Scientist: The target is prephenate dehydrogenase from Alteromonadaceae, possibly just one domain of it: MLNILENIRQNLALAYEKAQECDQILDQLQQNGQGKFSAIFTDGFVTQATRFKPYVEEIAQDFYPYTQLSEAQQQQIEPQVLAAIVVKLEKVFSTQAKFQQSVSEAE

The starting binder is an antibody Fv: VH: QVQLQQSGPELVRPGVSVKISCKGSGYNFTSHAIHWVKQSHAKSLEWIGVFKLKKGKTNYNQKFKGRATMTVDKSSSTAYMELARLTSEDSAIYYCARLDLGPGGFLRFAYWGQGTSVTVSS VL: DIVLTQSPASLAVSLGQRATISCRASESLLSYGINDLNWFQQKPGQPPKLLISAASHLVSGVPARFIGSGSGTDFSLNIHPVEEDDTAMYFCQQTLKRPYTFGGGTKLEIK

A model of the two together, with the target as the first chain:
Amino acid sequence: MLNILENIRQNLALAYEKAQECDQILDQLQQNGQGKFSAIFTDGFVTQATRFKPYVEEIAQDFYPYTQLSEAQQQQIEPQVLAAIVVKLEKVFSTQAKFQQSVSEAE
Amino acid sequence: QVQLQQSGPELVRPGVSVKISCKGSGYNFTSHAIHWVKQSHAKSLEWIGVFKLKKGKTNYNQKFKGRATMTVDKSSSTAYMELARLTSEDSAIYYCARLDLGPGGFLRFAYWGQGTSVTVSS
Amino acid sequence: DIVLTQSPASLAVSLGQRATISCRASESLLSYGINDLNWFQQKPGQPPKLLISAASHLVSGVPARFIGSGSGTDFSLNIHPVEEDDTAMYFCQQTLKRPYTFGGGTKLEIK
Repeated sequence: MLNILENIRQNLALAYEKAQECDQILDQLQQNGQGKFSAIFTDGFVTQATRFKPYVEEIAQDFYPYTQLSEAQQQQIEPQVLAAIVVKLEKVFSTQAKFQQSVSEAE
Repeated sequence: QVQLQQSGPELVRPGVSVKISCKGSGYNFTSHAIHWVKQSHAKSLEWIGVFKLKKGKTNYNQKFKGRATMTVDKSSSTAYMELARLTSEDSAIYYCARLDLGPGGFLRFAYWGQGTSVTVSS
Repeated sequence: DIVLTQSPASLAVSLGQRATISCRASESLLSYGINDLNWFQQKPGQPPKLLISAASHLVSGVPARFIGSGSGTDFSLNIHPVEEDDTAMYFCQQTLKRPYTFGGGTKLEIK
């Protein structure tokens, strides 16, 4: 249980770093007058945004209550709750990787 | 204005090679990959491959691997595609095209050369 | 390889009417909120001309009567009202993954 929570914390930090990198590129594309951006994700998130940071922040909000629990309470977390957070993290990572691949592809 | 200017028509016999040029102007030539596309008489379009100018890397469609060779002369802002061991099935129009990244990070071929007609006749 | 199936292979449309061209992909083209599907117009003796990128993004300088729509695997190009200048071949193309592939084309003629 504690290893899973620490892994989620580490991956959330990594997702945030990657979001900053991807969002800088998206900002530059928008400054060049390249038209409208669509929402990054069409499902799986409450958030609707044209950048990655808001989605990572939604995952952080999902995760935060479990960081406030005692160690004993953390042992009682339902596995499917943590799995849902991991699914969102995986969606963000795979989409960030795809975006960076597209940037590299055009070079 | 971005422009890709290709070499003129080629009439060749089977079994020989042809080398097509594509000169880029109106942009930093090394900042974008150059792609090559075949259009046959049936008007079908096939991707041949890409030359990634920044790192000098190539990738070929498996259908053309071993016969197509893409090169670049950076000093003249010119890309080349050579196709070897030609048959009548290689009679087509060949295009170079530049791949661009749009504002949402989507890929698109916004700029094309005028095309080079290759006719392989026996 | 991603297969793009266009229909119809040809159509004839009266001036001022609507032309609809379909493109179906063998797998979803949706990637990070954008569909990697482009539409081209090609007139005889000319290279393909990009009309629409990302399924629905109209390229600067292209008339607003060209409307792209769809998502995932099913896409369409709608031209309304059709003008004489629209006589051409039309191709869809995906840029999701190599090798990049094209639809078989649709010939549009004006009656």

Where do they meet?

Colleague: Mainly along the target's last helix, which carries K98, F99, S102, E105 and A106 and leads to the terminal E107. Alongside lie helical L26, L29 and F52 and loop residues Q34, F37 and I40. Numbering is sequential along each chain, and antibody residues are marked heavy or light. All structures here are models, and the binding effects are calculated from them, not measured. Each variant is compared with the template, the best design so far.

Scientist: What does heavy H32Y do in CDR-H1?

Colleague: It is predicted to bind more tightly and becomes the template. The histidine only grazes target A106 and E107, whereas tyrosine packs against L29 and hydrogen-bonds to Q34. Its longer reach may help, but the pose also shifts: light S31 gains a hydrogen bond to target K98, light Y32 meets A97, and heavy L107 leaves A106. The benefit may therefore be spread across the interface.

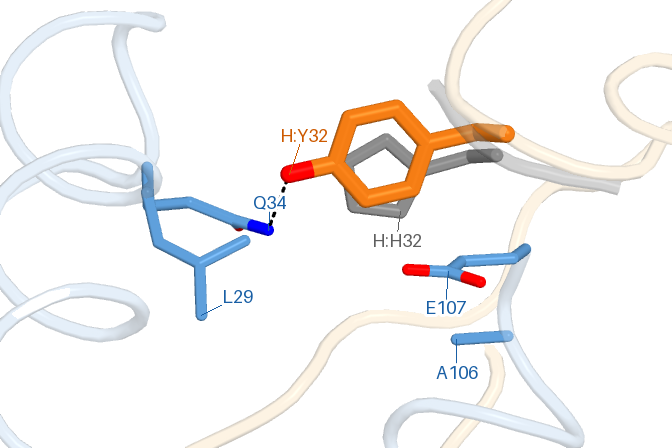
Heavy H32Y near target L29, Q34, A106 and E107, with the old side chain gray, the new one orange and target residues blue. Throughout, dashed lines are the polar contacts of just the one model drawn; the text counts only contacts that most of the models share.

Scientist: And heavy P103G, in CDR-H3?

Colleague: Predicted affinity is about the same, so proline stays. Its ring rests on target F37 and I40, which glycine hardly reaches, and heavy L101 also loses L29. The contacts don't explain why these losses cost so little.

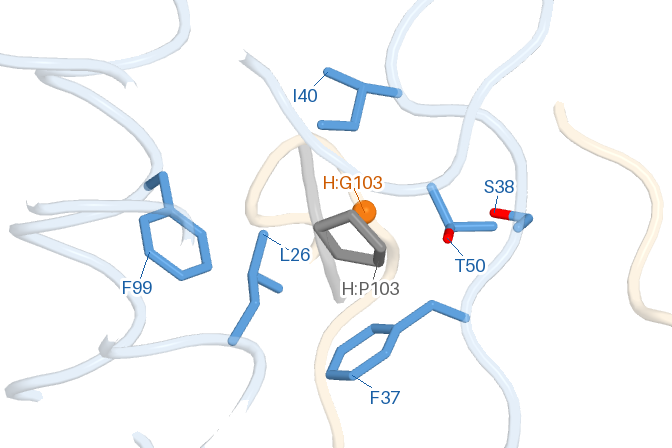
Heavy P103G with target L26, F37, I40 and F99.

Scientist: Further along that loop, what about heavy L107M?

Colleague: The calculation disfavors it. Both side chains lie against target S102 and E105, so the contacts offer no clear cause. Perhaps branched leucine fits against the helix better than the more flexible methionine.

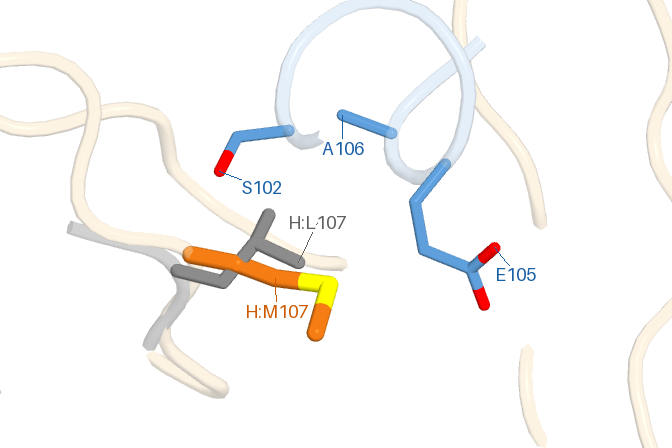
Heavy L107M beside target S102, E105 and A106.

Scientist: How does light D36Y fare in CDR-L1?

Colleague: It is predicted to bind much more weakly. The aspartate forms a salt bridge with target K98, which a bulky, neutral tyrosine cannot reproduce. The variant has no reliable modelled pose, so I can't separate lost charge pairing from crowding.

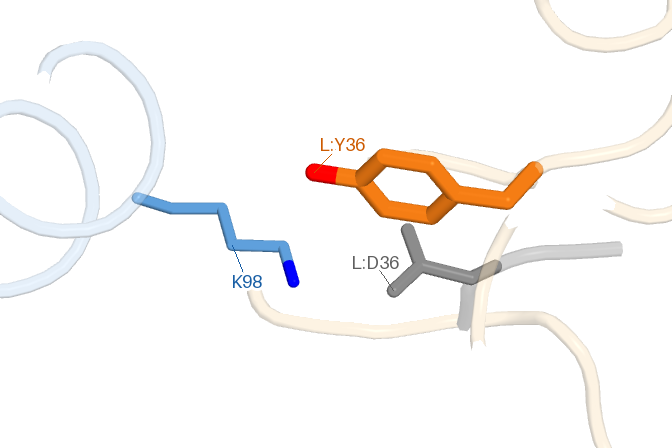
Light D36Y and target K98.

Scientist: What happens with heavy L107G?

Colleague: Predicted affinity is far lower. Leucine's packing on target S102 and E105 shrinks to a faint touch on S102. Heavy F106 picks up target K98, but heavy Y32 loses L29. Together with the methionine variant, this suggests the position needs both bulk and a suitable shape.

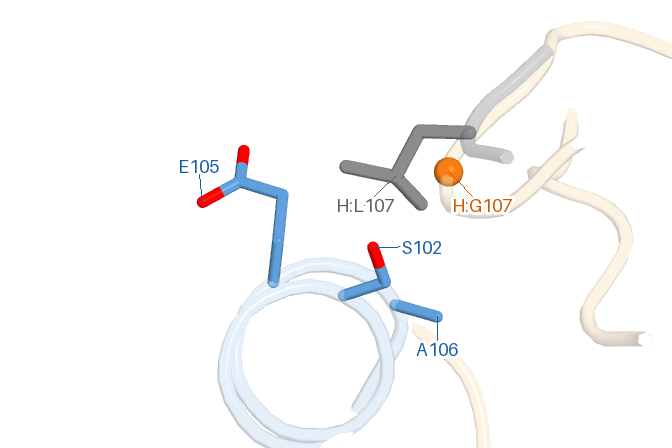
Heavy L107G beside target S102, E105 and A106.

Scientist: Next, light R98K in CDR-L3?

Colleague: This variant is predicted to bind more weakly. Lysine keeps the salt bridge to target E105, and heavy K52 adds another. However, heavy K52 loses its hydrogen bond to the target S104 backbone, heavy L99 comes off E105, and light S31 loses its hydrogen bond to target K98. Arginine's broad, flat charged group may hold an arrangement that charge alone cannot.

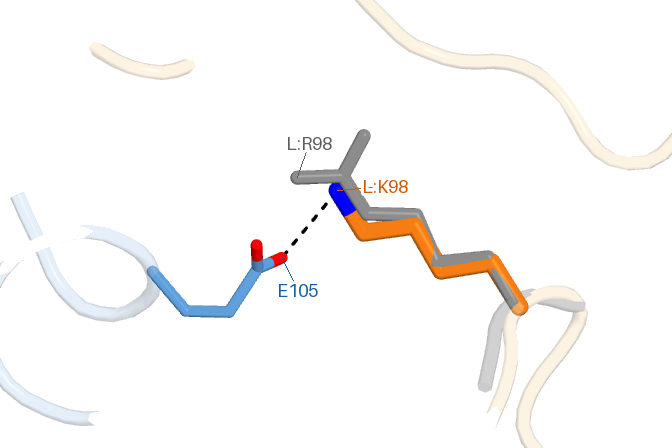
Light R98K and target E105.

Scientist: The heavy chain has an arginine at that number too. What about heavy R98E?

Colleague: It is strongly disfavored by the calculation. At the base of CDR-H3, arginine hydrogen-bonds to target Q34, while glutamate finds no lasting partner. Heavy L99 loses target E105 and A106, and light S31 loses its hydrogen bond to K98. In return, heavy Y32 packs on target Q34 and heavy G104 makes a backbone hydrogen bond with I40. The negative charge may unsettle the loop or suit the target's acidic end poorly.

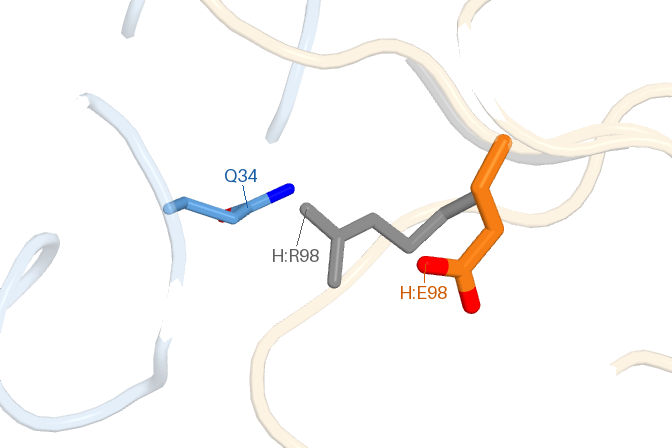
Heavy R98E and target Q34.

Scientist: Back in CDR-H1, what does heavy Y32L give?

Colleague: Essentially no change in predicted affinity, and tyrosine stays. Leucine gives up the packing on target L29 and the hydrogen bond to Q34, merely brushing Q34, A106 and E107. Heavy L101 loses L29 too. So those particular tyrosine contacts seem dispensable, and may not explain its advantage over histidine.

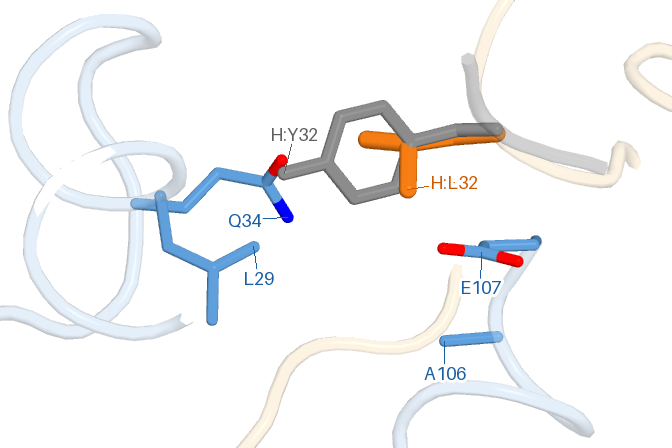
Heavy Y32L among target L29, Q34, A106 and E107.

Scientist: And heavy G104P, in the middle of CDR-H3?

Colleague: Predicted affinity is higher, and this becomes the template. Glycine only skims target I40, T95 and K98. Proline nestles among L26, F37, I40, F52 and F99, a hydrophobic pocket well suited to a compact nonpolar ring. It may also stiffen the loop. These gains apparently outweigh heavy Y32 leaving target L29 and heavy G105 losing a backbone hydrogen bond to S102.

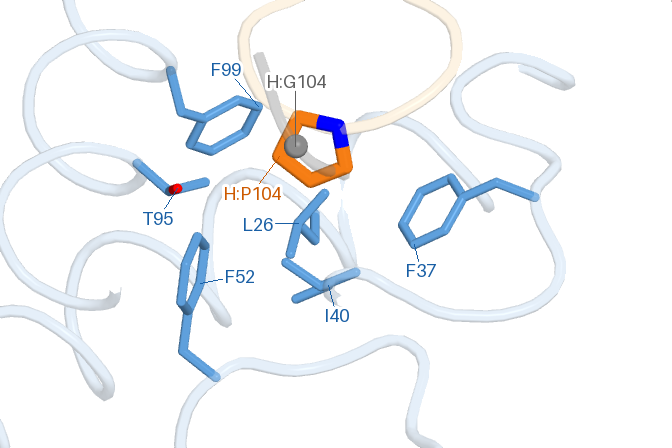
Heavy G104P among target L26, F37, I40, F52 and F99.

Scientist: On that template, what does light Y32F do in CDR-L1?

Colleague: The calculation has no real preference, so the template stands. Either ring lies against target S94, A97 and K98. The hydroxyl seems to add little to that packing.

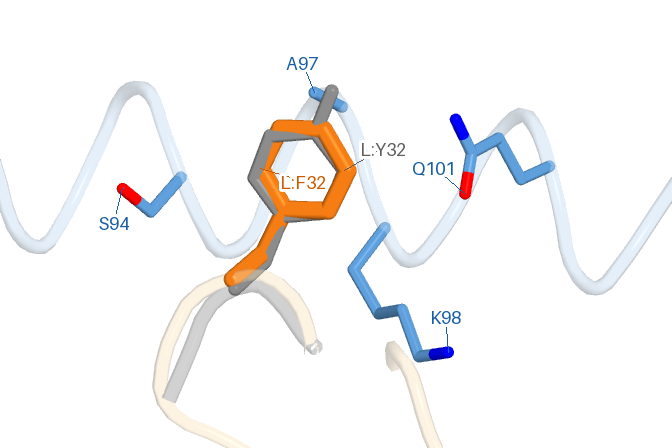
Light Y32F with target S94, A97, K98 and Q101.

Scientist: What about heavy R98L?

Colleague: It is predicted to bind about as tightly, and is not carried forward. The hydrogen bond to target Q34 disappears and leucine makes no steady contact, though heavy Y32 now packs on L29 and Q34, perhaps compensating. Glutamate's penalty on the earlier template therefore probably reflects its negative charge more than the missing arginine.

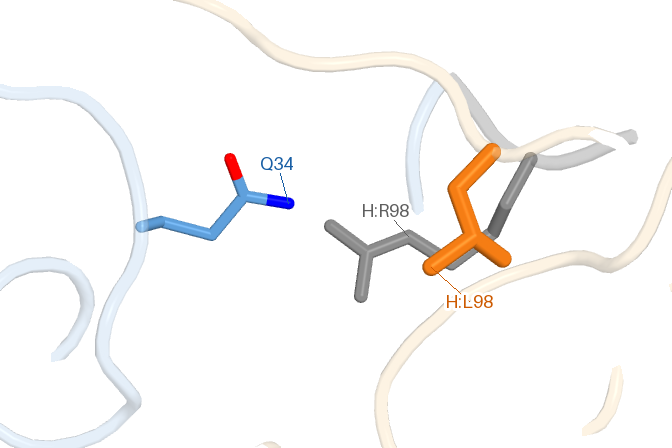
Heavy R98L and target Q34.

Scientist: How does heavy P104T compare?

Colleague: Predicted affinity drops sharply. Threonine keeps target I40 but loses proline's packing on L26, F37, F52 and F99. Though similar in size, it brings a hydroxyl to a nonpolar pocket and lacks the ring that restrains the backbone. Either difference could matter.

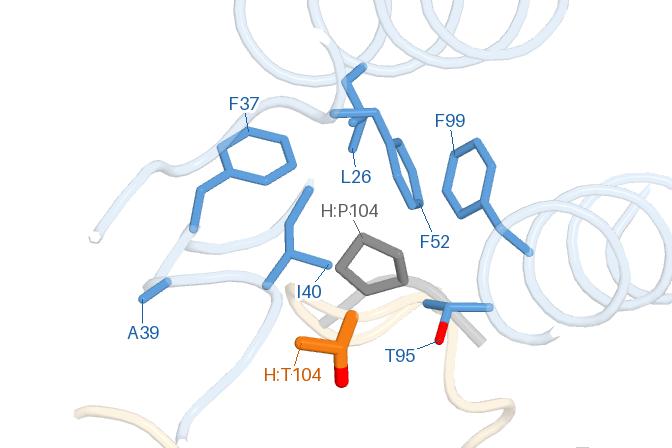
Heavy P104T among target L26, F37, I40, F52 and F99.

Scientist: And heavy L99Y, near the start of CDR-H3?

Colleague: The calculation strongly disfavors it. Leucine packs on target E105 and A106, and tyrosine keeps only A106. Light Y100 also stops packing on E105, heavy K52 loses its hydrogen bond to that residue's backbone, and heavy P104 leaves target L26. The larger ring plausibly disturbs how the helix end is seated.

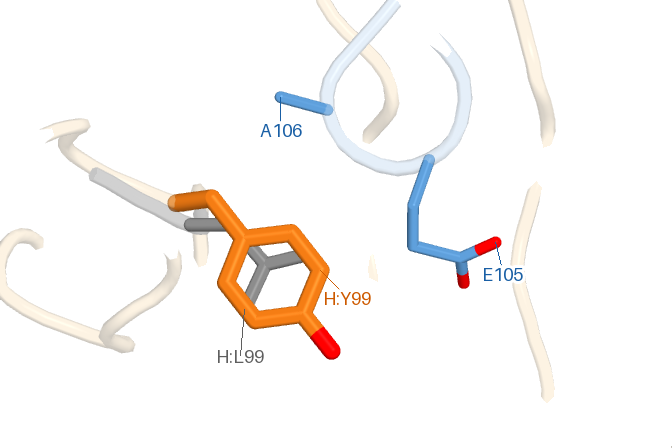
Heavy L99Y beside target E105 and A106.

Scientist: What comes of heavy G105N, in the same loop?

Colleague: Much weaker binding is predicted. Glycine sits lightly by target K98, F99 and S102. The asparagine variant gains a backbone hydrogen bond to S102, with new packing by heavy Y32, K52 and P103. But heavy P104 loses target L26 and F37, and heavy K52 loses its hydrogen bond to the E105 backbone. A side chain here may pull the proline partly out of its pocket.

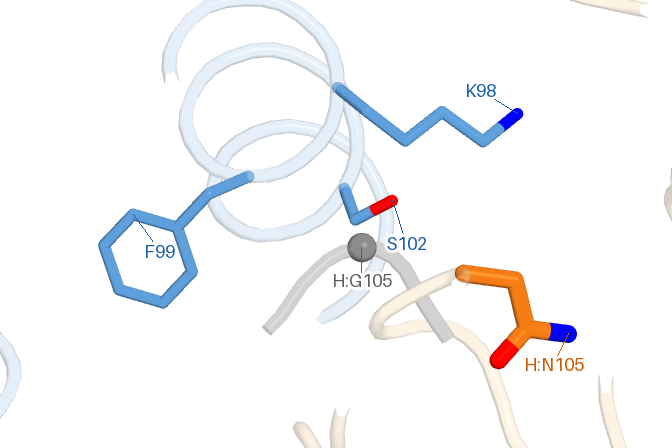
Heavy G105N near target K98, F99 and S102.

Scientist: What about heavy L99R?

Colleague: Its predicted affinity is far lower. Despite its positive charge, arginine forms no salt bridge and scarcely meets target E105, and leucine's packing on A106 is gone. Heavy Y32 gains target Q34 and heavy L107 gains A106. As with tyrosine, though, E105 loses its backbone hydrogen bond with heavy K52 and its packing with light Y100. This spot seems to suit a medium-sized nonpolar side chain.

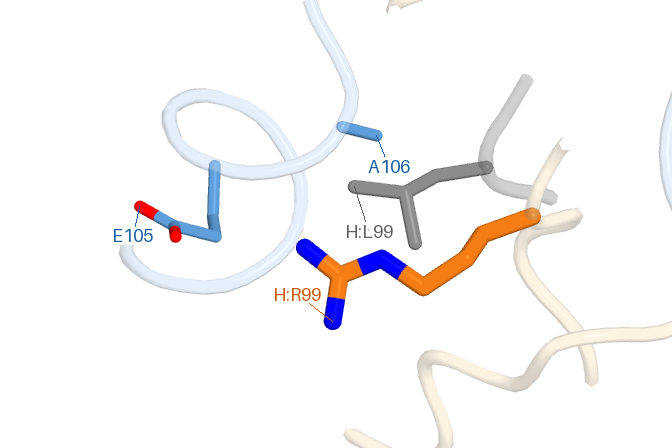
Heavy L99R beside target E105 and A106.

Scientist: And heavy G105S?

Colleague: It is predicted to bind far more weakly. Where glycine makes little contact, serine hydrogen-bonds to the target T95 backbone, packs on K98 and bonds to S102 through its own backbone. Yet heavy P104 loses target F52. Both substitutions here add contacts while eroding the proline's packing, so the loop probably needs glycine's small size or backbone freedom.

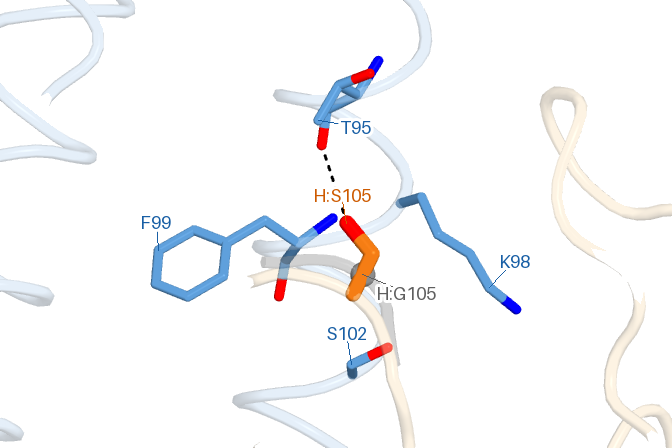
Heavy G105S near target T95, K98, F99 and S102.

Scientist: What does heavy Y32M do?

Colleague: Predicted affinity is effectively unchanged, and tyrosine remains. In this template it only brushes target L29, N32, Q34, A106 and E107. Methionine packs on Q34 and A106 with no evident benefit, which fits the tolerance seen with leucine.

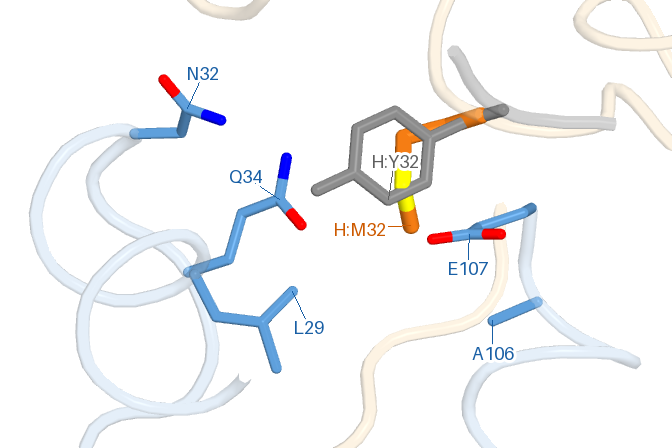
Heavy Y32M among target L29, N32, Q34, A106 and E107.

Scientist: Which design is best overall?

Colleague: The one carrying heavy H32Y and heavy G104P. It is predicted to bind much more tightly than the start, with a confidently modelled interface. Its sequence is: VH: QVQLQQSGPELVRPGVSVKISCKGSGYNFTSYAIHWVKQSHAKSLEWIGVFKLKKGKTNYNQKFKGRATMTVDKSSSTAYMELARLTSEDSAIYYCARLDLGPPGFLRFAYWGQGTSVTVSS VL: DIVLTQSPASLAVSLGQRATISCRASESLLSYGINDLNWFQQKPGQPPKLLISAASHLVSGVPARFIGSGSGTDFSLNIHPVEEDDTAMYFCQQTLKRPYTFGGGTKLEIK

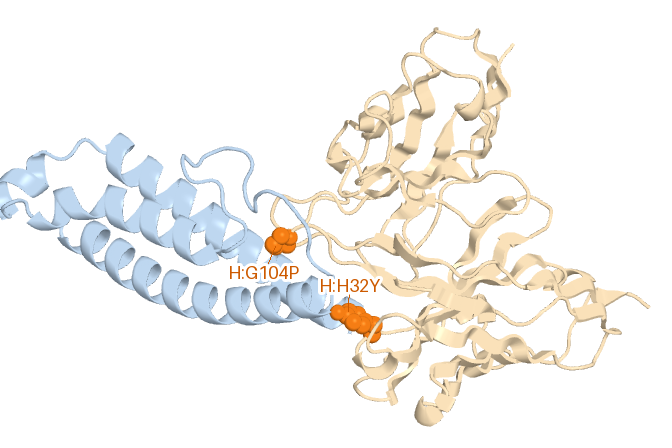
The final complex, with the target pale blue, the binder pale orange and side chains that differ from the start as orange spheres.

Scientist: So what does this target want from a binder?

Colleague: The predictions favor a compact nonpolar ring in the pocket formed by target L26, F37, I40, F52 and F99, supplied by heavy P104 with glycine next door at heavy 105. They favor leucines at heavy 99 and 107 against the end of the target helix, and opposite charges for its charged residues: light D36 for target K98, and light R98, in preference to lysine, for E105. Heavy A33, K52 and K54 also hold the target's tail in the model, but are not varied.

Some positions look more forgiving. Heavy 32 prefers tyrosine to histidine but accepts leucine or methionine. Light 32 takes phenylalanine, heavy 98 takes leucine, and heavy 103 takes glycine, at least before proline arrives beside it.

The calculation argues against glutamate at heavy 98, tyrosine at light 36, tyrosine or arginine at heavy 99, threonine at heavy 104, and methionine or especially glycine at heavy 107. It also disfavors serine and asparagine at heavy 105, where extra hydrogen bonds come with poorer packing in the hydrophobic pocket.